# Refining a minibinder against a DNA polymerase beta domain

The target was a DNA polymerase beta domain protein region from Chloroflexota. Its binding site combined helical surface, exposed strands and loops, with hydrophobic patches bordered by charged residues.

Target sequence: MDQGDVLRIRRLLRQRRETHRAHLRQEVERLTGCAAALGVQRVILFGSLARDEDGLTSDLDLLIVWDTPLDFLERTVELYRRFQPRVATDLLVYTPVEMTWMSQTPLVRLALQEGRVLYEA

Starting 88-residue minibinder: MPFNLLEFLLSSDEDGVEKAFERIYNKVRNAMIRRGKSERAIRRFERKFKRLKRAFLKAKRRGNLYRAFTIFNRLAYFLYKERYEDDD

Modelled complex:
């Protein structure tokens, strides 16, 4: 492989990464809109995309504050039904009341530490 | 304070995790039987569910909170598919 081929391959990989990142950001925007339409209180992006460490296979990680009577598993299932995510998406869903306690737990602390608020009602 | 399944799973010992997964498994399996799901569909569910449980426990032992969270979401997504995509 000569130097011209190495440069071309590096450029192609950069292009693919930027295209995937654009898809992730577009999906984040769509999902945030869906969440706002549902009347959620807050959407927080965390994980690799929030840290600017996303790769070609990176998931979306969202912490969603949603005042709902559904239990923890059922609210997650319902959001999958409503969102129909187009990329691999992981959801952490707490009510506002739960957030007063969960902010001290290891996973939520990590999400808040690295997270970006995308929407707040 | 409302019950939080994921936080319970992360804070419990492995016996507690096993019992929680077993309760979820039995509830979903019984619902599949009531809906007339084939034995083949139930066996596929059982295998996938057991794989997710083992992966969760492995992530938990290693302290990999992101991986445990991801596996929990794969379980939730799988349960969504089983509940709402029953035509095929």
């Amino acid at each position: 492989m000569d130097q011209g081929d190495v440069l071309r391959i590096r450029r192609l990989l950069r292009q693919r990464r930027e295209t995937h990142r654009a898809h992730l950001r577009q999906e984040v925007e769509r999902l945030t809109g869906c969440a706002a339409a549902l009347g959620v209180q807050r959407v927080i992006l965390f994980g690799s995309l929030a840290r600017d460490e996303d790769g070609l296979t990176s998931d979306l990680d969202l912490l969603i504050v949603w005042d709902t009577p559904l239990d923890f598993l059922e609210r997650t299932v319902e959001l999958y039904r409503r969102f129909q995510p187009r990329v691999a998406t992981d959801l952490l869903v707490y009510t506002p009341v739960e957030m007063t306690w969960m902010s001290q737990t290891p996973l939520v602390r990590l999400a808040l530490q690295e997270g970006r608020v995308l929407y707040e009602a | 304070m409302p019950f939080n399944l994921l936080e319970f799973l992360l804070s419990s010992d492995e016996d507690g995790v096993e019992k929680a997964f077993e309760r979820i498994y039995n509830k979903v399996r019984n619902a599949m039987i009531r809906r007339g799901k084939s034995e083949r569909a139930i066996r596929r569910f059982e295998r996938k569910f057991k794989r997710l449980k083992r992966a969760f426990l492995k992530a938990k032992r290693r302290g990999n909170l992101y991986r445990a969270f991801t596996i929990f979401n794969r379980l939730a997504y799988f349960l969504y598919k089983e509940r709402y995509e029953d035509d095929d």

The binder approached through its N-terminal segment and fourth helix. Each round mutated the template, meaning the best design so far. All structures and binding outcomes here were computed, not measured in an assay.

## Round 1

The mutation p.Tyr66Glu replaced a binder tyrosine that lay against target Phe46, Gly47 and Leu110 and hydrogen-bonded to Glu114. Predicted binding was basically unmoved, and the template stayed. The glutamate formed a salt bridge with target Arg51 but sat near the like-charged Glu114, so gains and losses may have cancelled.

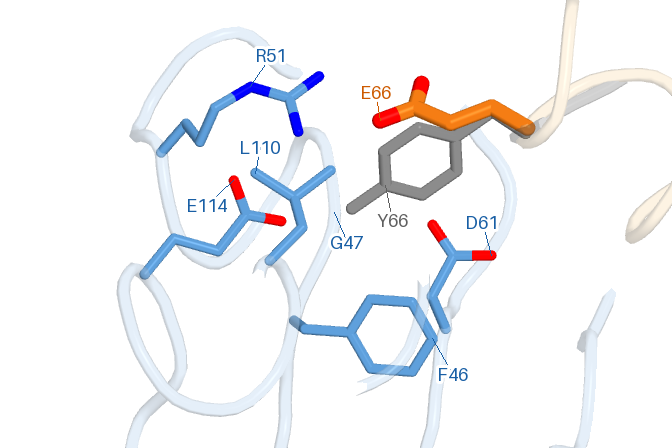
Mutation p.Tyr66Glu near target Phe46, Arg51 and Glu114, with the old side chain gray, the new one orange and target residues blue. Only one of the repeated predictions is pictured each time, with dashes for its possible hydrogen bonds; only those that persist from model to model count as bonds in the text.

## Round 2

Binder Arg83 formed a salt bridge with target Glu74. When p.Arg83Asn was introduced, the modelled complex was far weaker. The short, neutral asparagine found no steady partner, suggesting that the charge pair mattered.

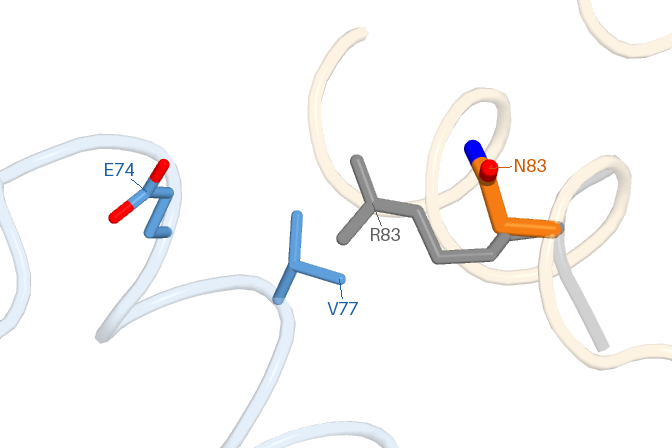
Mutation p.Arg83Asn with target Glu74 and Val77.

## Round 3

The mutation p.Ala76Leu enlarged a binder residue nestled against target Thr76 and Tyr80. This was predicted to be a strongly affinity-reducing change. Leucine touched target Leu73 and Thr76, while binder Leu5 and Phe72 lost contact with Leu73, probably because the added bulk disturbed a close fit.

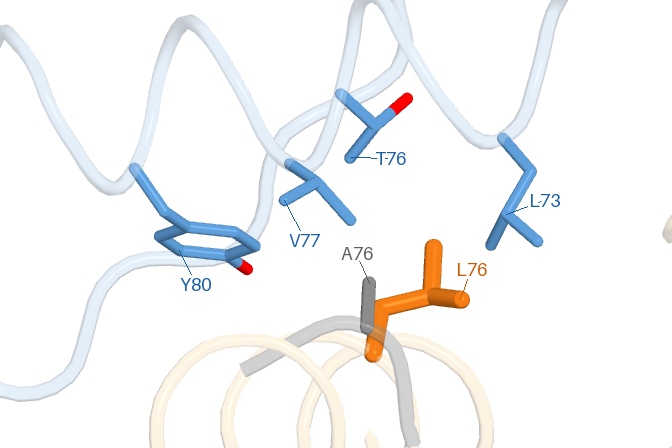
Mutation p.Ala76Leu among target Leu73, Thr76 and Tyr80.

## Round 4

The mutations p.Leu6Ile and p.Phe72Asp altered binder residues that both touched target Phe72, the latter also reaching Leu73. Together they pushed predicted binding sharply downward, and the binder could not be placed reliably. Burying a carboxylate in this hydrophobic patch was plausibly costly, but neither mutation was tested alone.

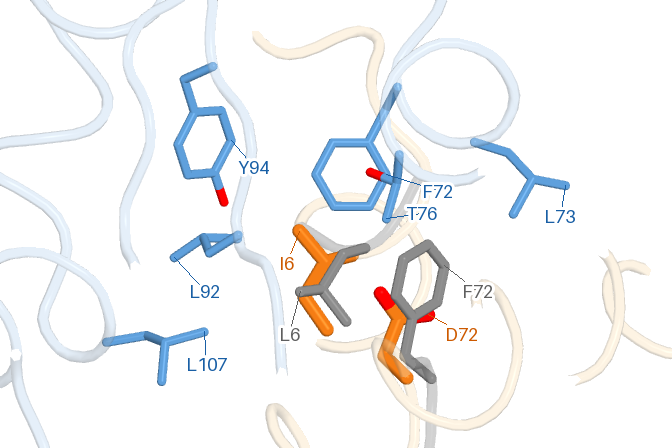
Mutations p.Leu6Ile and p.Phe72Asp near target Phe72 and Leu73.

## Round 5

Binder Phe3 only grazed target Phe72. With p.Phe3Met, the modelled complex was tighter, and the variant became the template. Methionine settled against target Trp101 and Met102, and binder Glu7 gained hydrogen bonds to target Tyr94 and Thr105. The flexible side chain may have seated the N-terminal segment better.

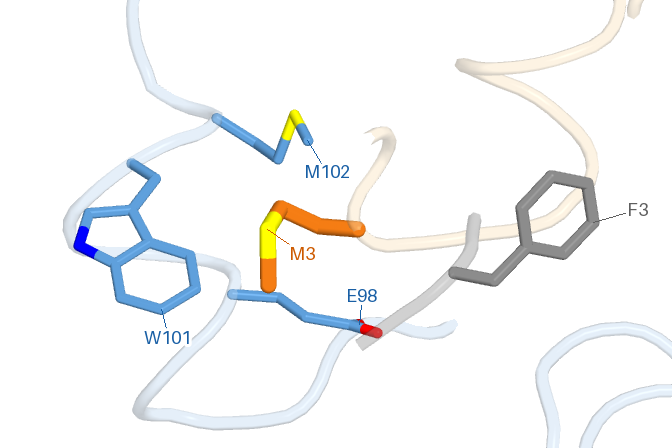
Mutation p.Phe3Met beside target Trp101 and Met102.

## Round 6

Next, p.Leu6Ile, at the contact with target Phe72, was paired with p.Ala76Leu, facing target Thr76 and Tyr80. The pair was predicted to reduce affinity greatly, and no dependable binding geometry emerged. Leucine at position 76 had already been damaging alone, so the isoleucine's role remained unknown.

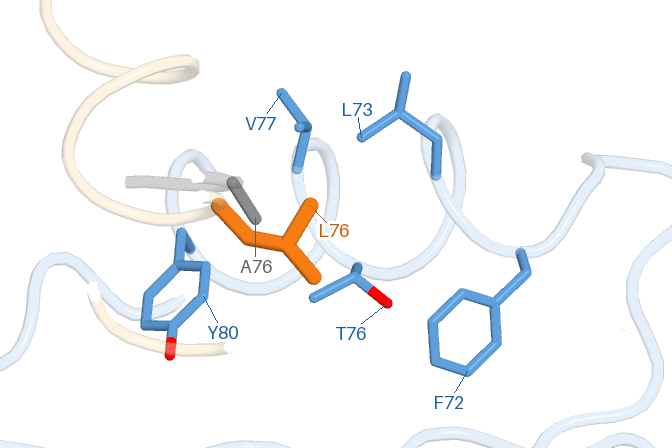
Mutation p.Ala76Leu with target Leu73, Thr76 and Tyr80.

## Round 7

The mutations p.Met1Lys and p.Thr70Lys replaced a methionine with no steady contact in this template and a threonine hydrogen-bonded to target Asp90. They moved predicted binding upward, and both were carried forward. Lys1 rested on target Trp101, while Lys70 formed salt bridges with target Asp59, Asp61 and Asp90. A positive charge suited that acidic cluster, although the pairing left the credit uncertain.

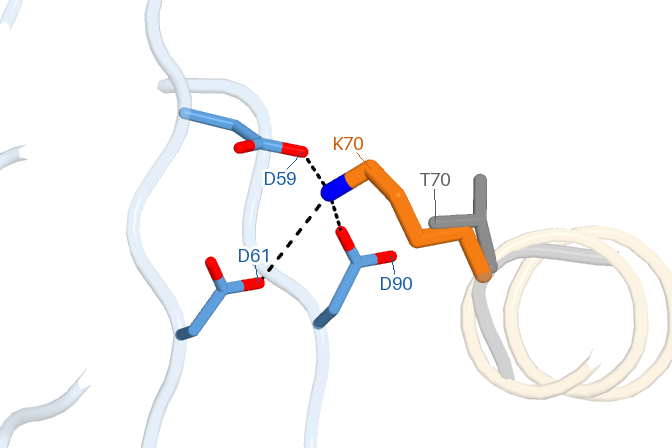
Mutation p.Thr70Lys with target Asp59, Asp61 and Asp90.

## Round 8

The mutation p.Arg83Glu reversed the charge facing target Glu74. The resulting complex was predicted to be much weaker. Glutamate paired with target Arg81 instead, and binder Lys27 reached Glu74, but these bridges apparently could not replace the original one.

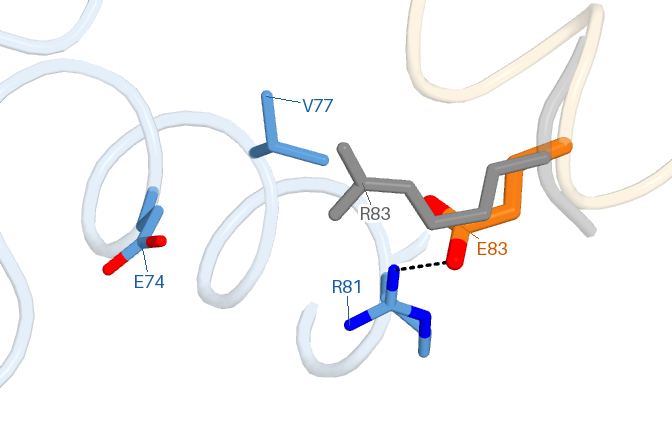
Mutation p.Arg83Glu with target Glu74 and Arg81.

## Round 9

Here p.Asn4Arg changed a contact with target Phe72 and Tyr94, while p.Phe69Ile removed a ring lying among target Phe46, Asp90, Leu91, Leu92 and Leu107. The computed effect was a large loss of affinity, with the binder's placement uncertain. Isoleucine may have filled the ring's space poorly, though the arginine could also have been responsible.

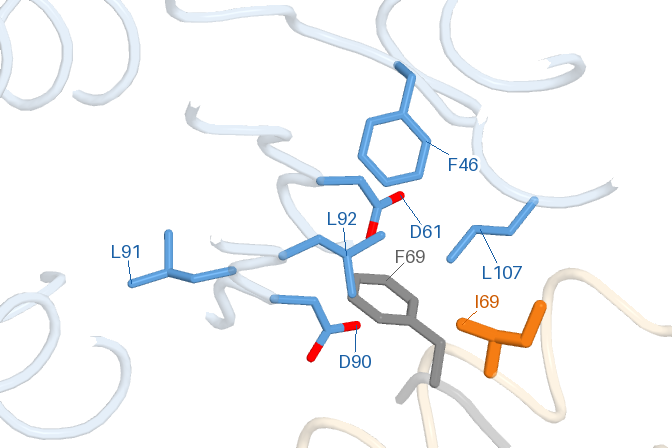
Mutation p.Phe69Ile among target Phe46, Leu92 and Leu107.

## Round 10

The mutation p.Glu7Gln neutralized the partner of target Tyr94 and Thr105, and p.Phe69His put a polar ring into the same largely hydrophobic pocket. Expected binding fell steeply. Gln7 touched target Trp101 instead, while His69 hydrogen-bonded to target Tyr94 and retained Leu92 and Leu107 but lost Phe46, Asp90 and Leu91. Either rearrangement could have contributed.

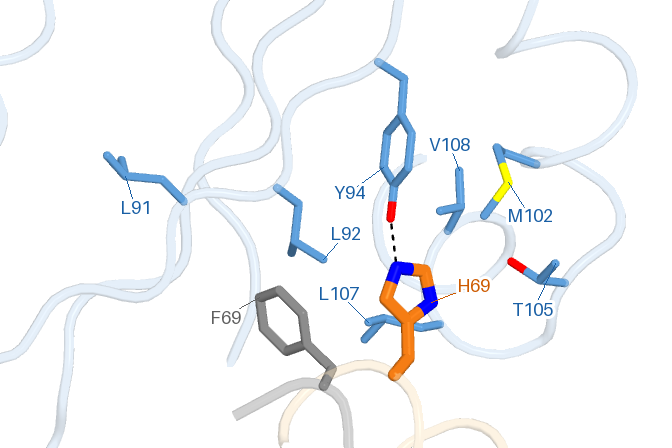
Mutation p.Phe69His near target Leu92, Tyr94 and Leu107.

## Round 11

Binder Lys1 lay against target Trp101. When p.Lys1Ile was introduced, the modelled complex was about as tight, and lysine was retained. Isoleucine made the same contact, so the charge seemed dispensable. This hinted, without proof, that Lys70 had supplied the gain in round 7.

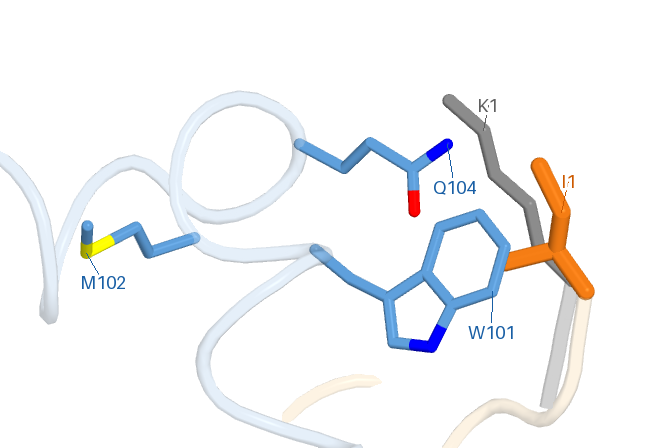
Mutation p.Lys1Ile beside target Trp101.

## Round 12

The mutation p.Ala76His placed a ring where alanine met target Thr76 and Tyr80. It was predicted to be strongly affinity-reducing, and the binder had no well-defined position. As with leucine, lack of room was the likeliest explanation.

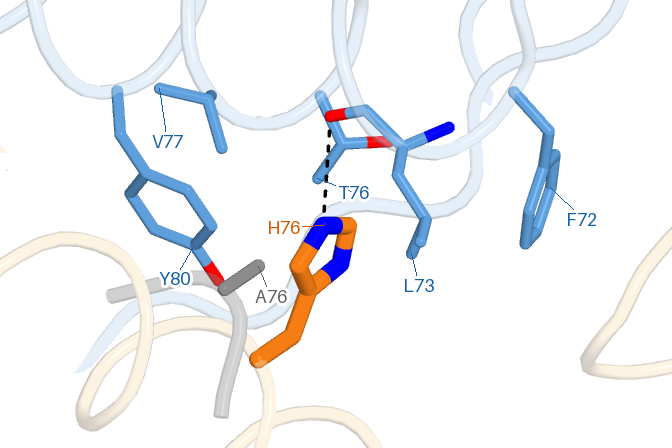
Mutation p.Ala76His among target Leu73, Thr76 and Tyr80.

## Round 13

The mutation p.Glu7Arg replaced the carboxylate hydrogen-bonded to target Tyr94 and Thr105. It drove predicted binding far downward. Arginine merely leaned on target Met102. Like glutamine earlier, it lost those hydrogen bonds, suggesting that the target's hydroxyl groups preferred a charged acceptor.

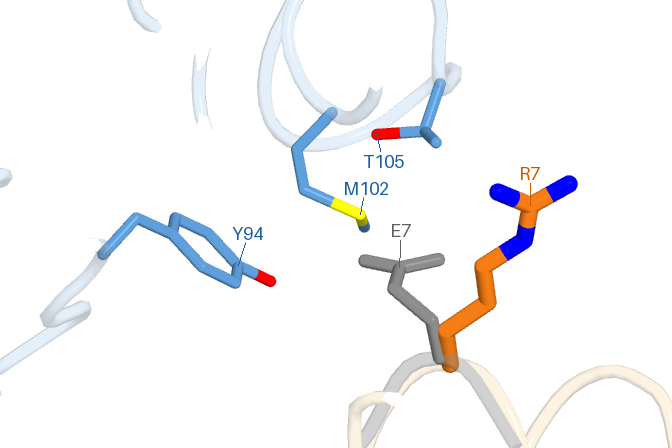
Mutation p.Glu7Arg with target Tyr94, Met102 and Thr105.

## Round 14

Binder Tyr77 rested against target Tyr80. With p.Tyr77Glu, the computed complex was weaker. Glutamate still touched that ring, but presumably offered a poorer packing surface than an aromatic side chain.

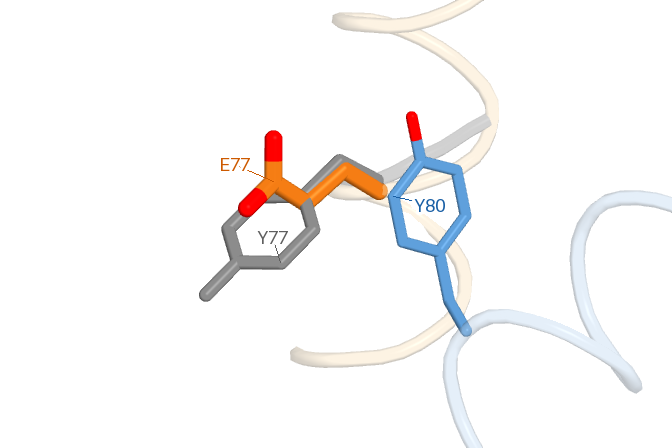
Mutation p.Tyr77Glu beside target Tyr80.

## Round 15

The mutation p.Tyr80Phe removed the hydroxyl from a binder residue touching target Tyr80 and Arg81. The change was predicted to reduce affinity. Phenylalanine kept both neighbors, so its contacts did not explain the loss.

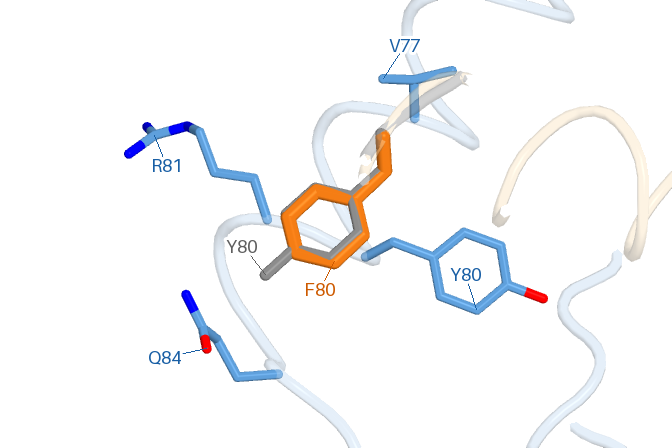
Mutation p.Tyr80Phe with target Tyr80, Arg81 and Gln84.

## Round 16

The mutation p.Tyr77Phe likewise removed a hydroxyl, from the other binder tyrosine against target Tyr80. Predicted binding basically held level, and the template was unchanged. The contact persisted, implying, together with round 14, that the ring mattered more than its hydroxyl.

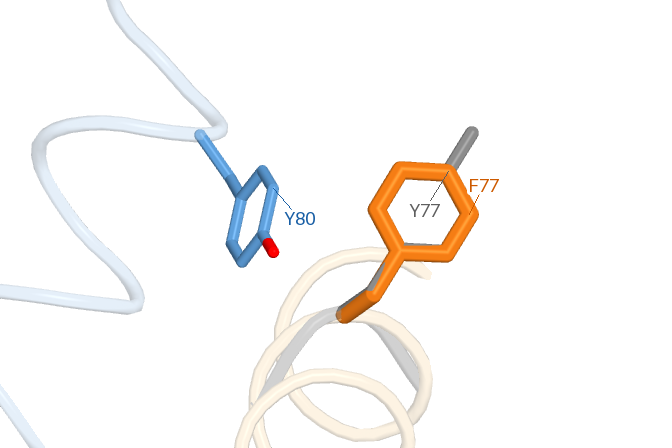
Mutation p.Tyr77Phe beside target Tyr80.

## Round 17

The mutations p.Tyr66Trp and p.Lys70Leu replaced a tyrosine by then hydrogen-bonded to target Asp61 and the lysine bridging target Asp59, Asp61 and Asp90. The modelled complex became far weaker. Tryptophan spread across target Phe46, Leu107, Leu110 and Ala111, while leucine only brushed Asp90. Losing the lysine's salt bridges was a plausible cause, but the tryptophan's effect could not be separated.

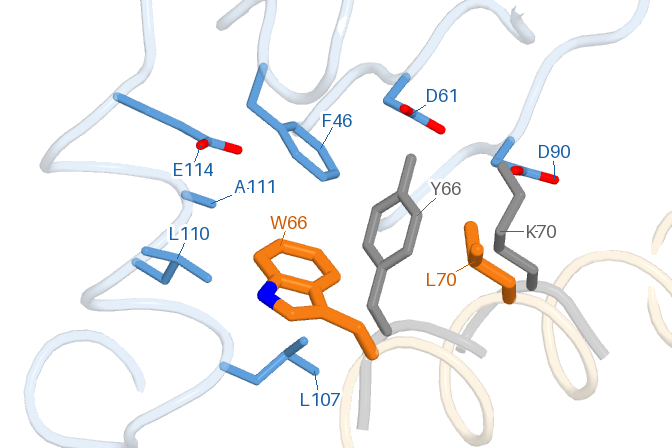
Mutations p.Tyr66Trp and p.Lys70Leu near target Phe46, Asp61, Asp90 and Leu110.

## Round 18

The mutation p.Leu65Ala trimmed a binder side chain that contacted target Pro106. This was predicted to be affinity-enhancing, and it was kept. Alanine lay only lightly against target Leu107, and binder Met3 gained contact with target Met102. Less bulk may have eased the fit, though the contacts offered no clear explanation.

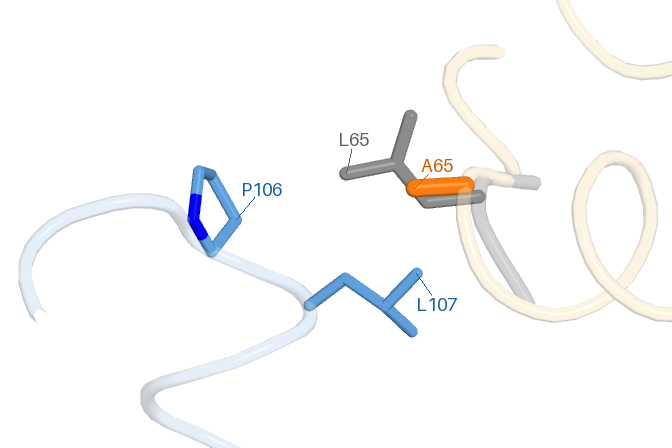
Mutation p.Leu65Ala near target Pro106 and Leu107.

## The resulting design

The best design carried p.Met1Lys, p.Phe3Met, p.Leu65Ala and p.Thr70Lys. It was predicted to bind far better than the starting design, with a confidently modelled interface.

Final sequence: KPMNLLEFLLSSDEDGVEKAFERIYNKVRNAMIRRGKSERAIRRFERKFKRLKRAFLKAKRRGNAYRAFKIFNRLAYFLYKERYEDDD

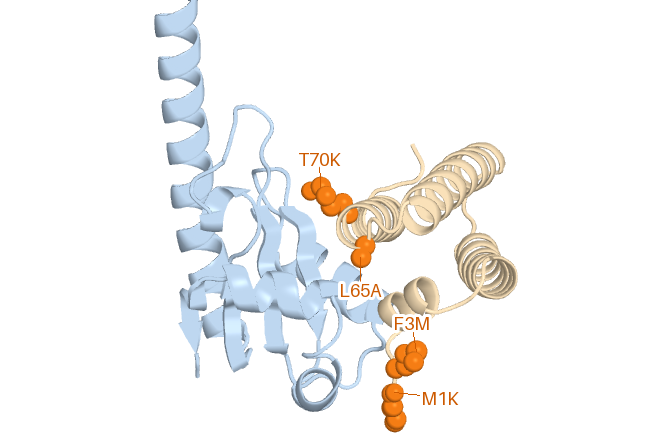
The final complex, with the target pale blue, the binder pale orange and side chains differing from the start as orange spheres.

## What the target wanted

The predictions favored a hydrophobic center on the binder's fourth helix: Phe69 against target Phe46, Leu92 and Leu107, and Phe72 against target Phe72 and Leu73, although both were changed only alongside other mutations. Binder Asn73, never varied, hydrogen-bonded to target Tyr80 and the Leu91 backbone. Position 76 needed to stay small, position 77 did best with an aromatic ring, and position 80 preferred tyrosine to phenylalanine.

Around this center, the models favored matched polar partners: Arg83 for target Glu74, Glu7 for target Tyr94 and Thr105, and probably Lys70 for the aspartate cluster. Methionine at position 3 and alanine at 65 improved predicted binding, while positions 1 and 66 tolerated some change. The predictions argued against bulk at 76, charge reversal at 7 or 83, and a neutral asparagine at 83, and more tentatively against replacing the central phenylalanines or Lys70.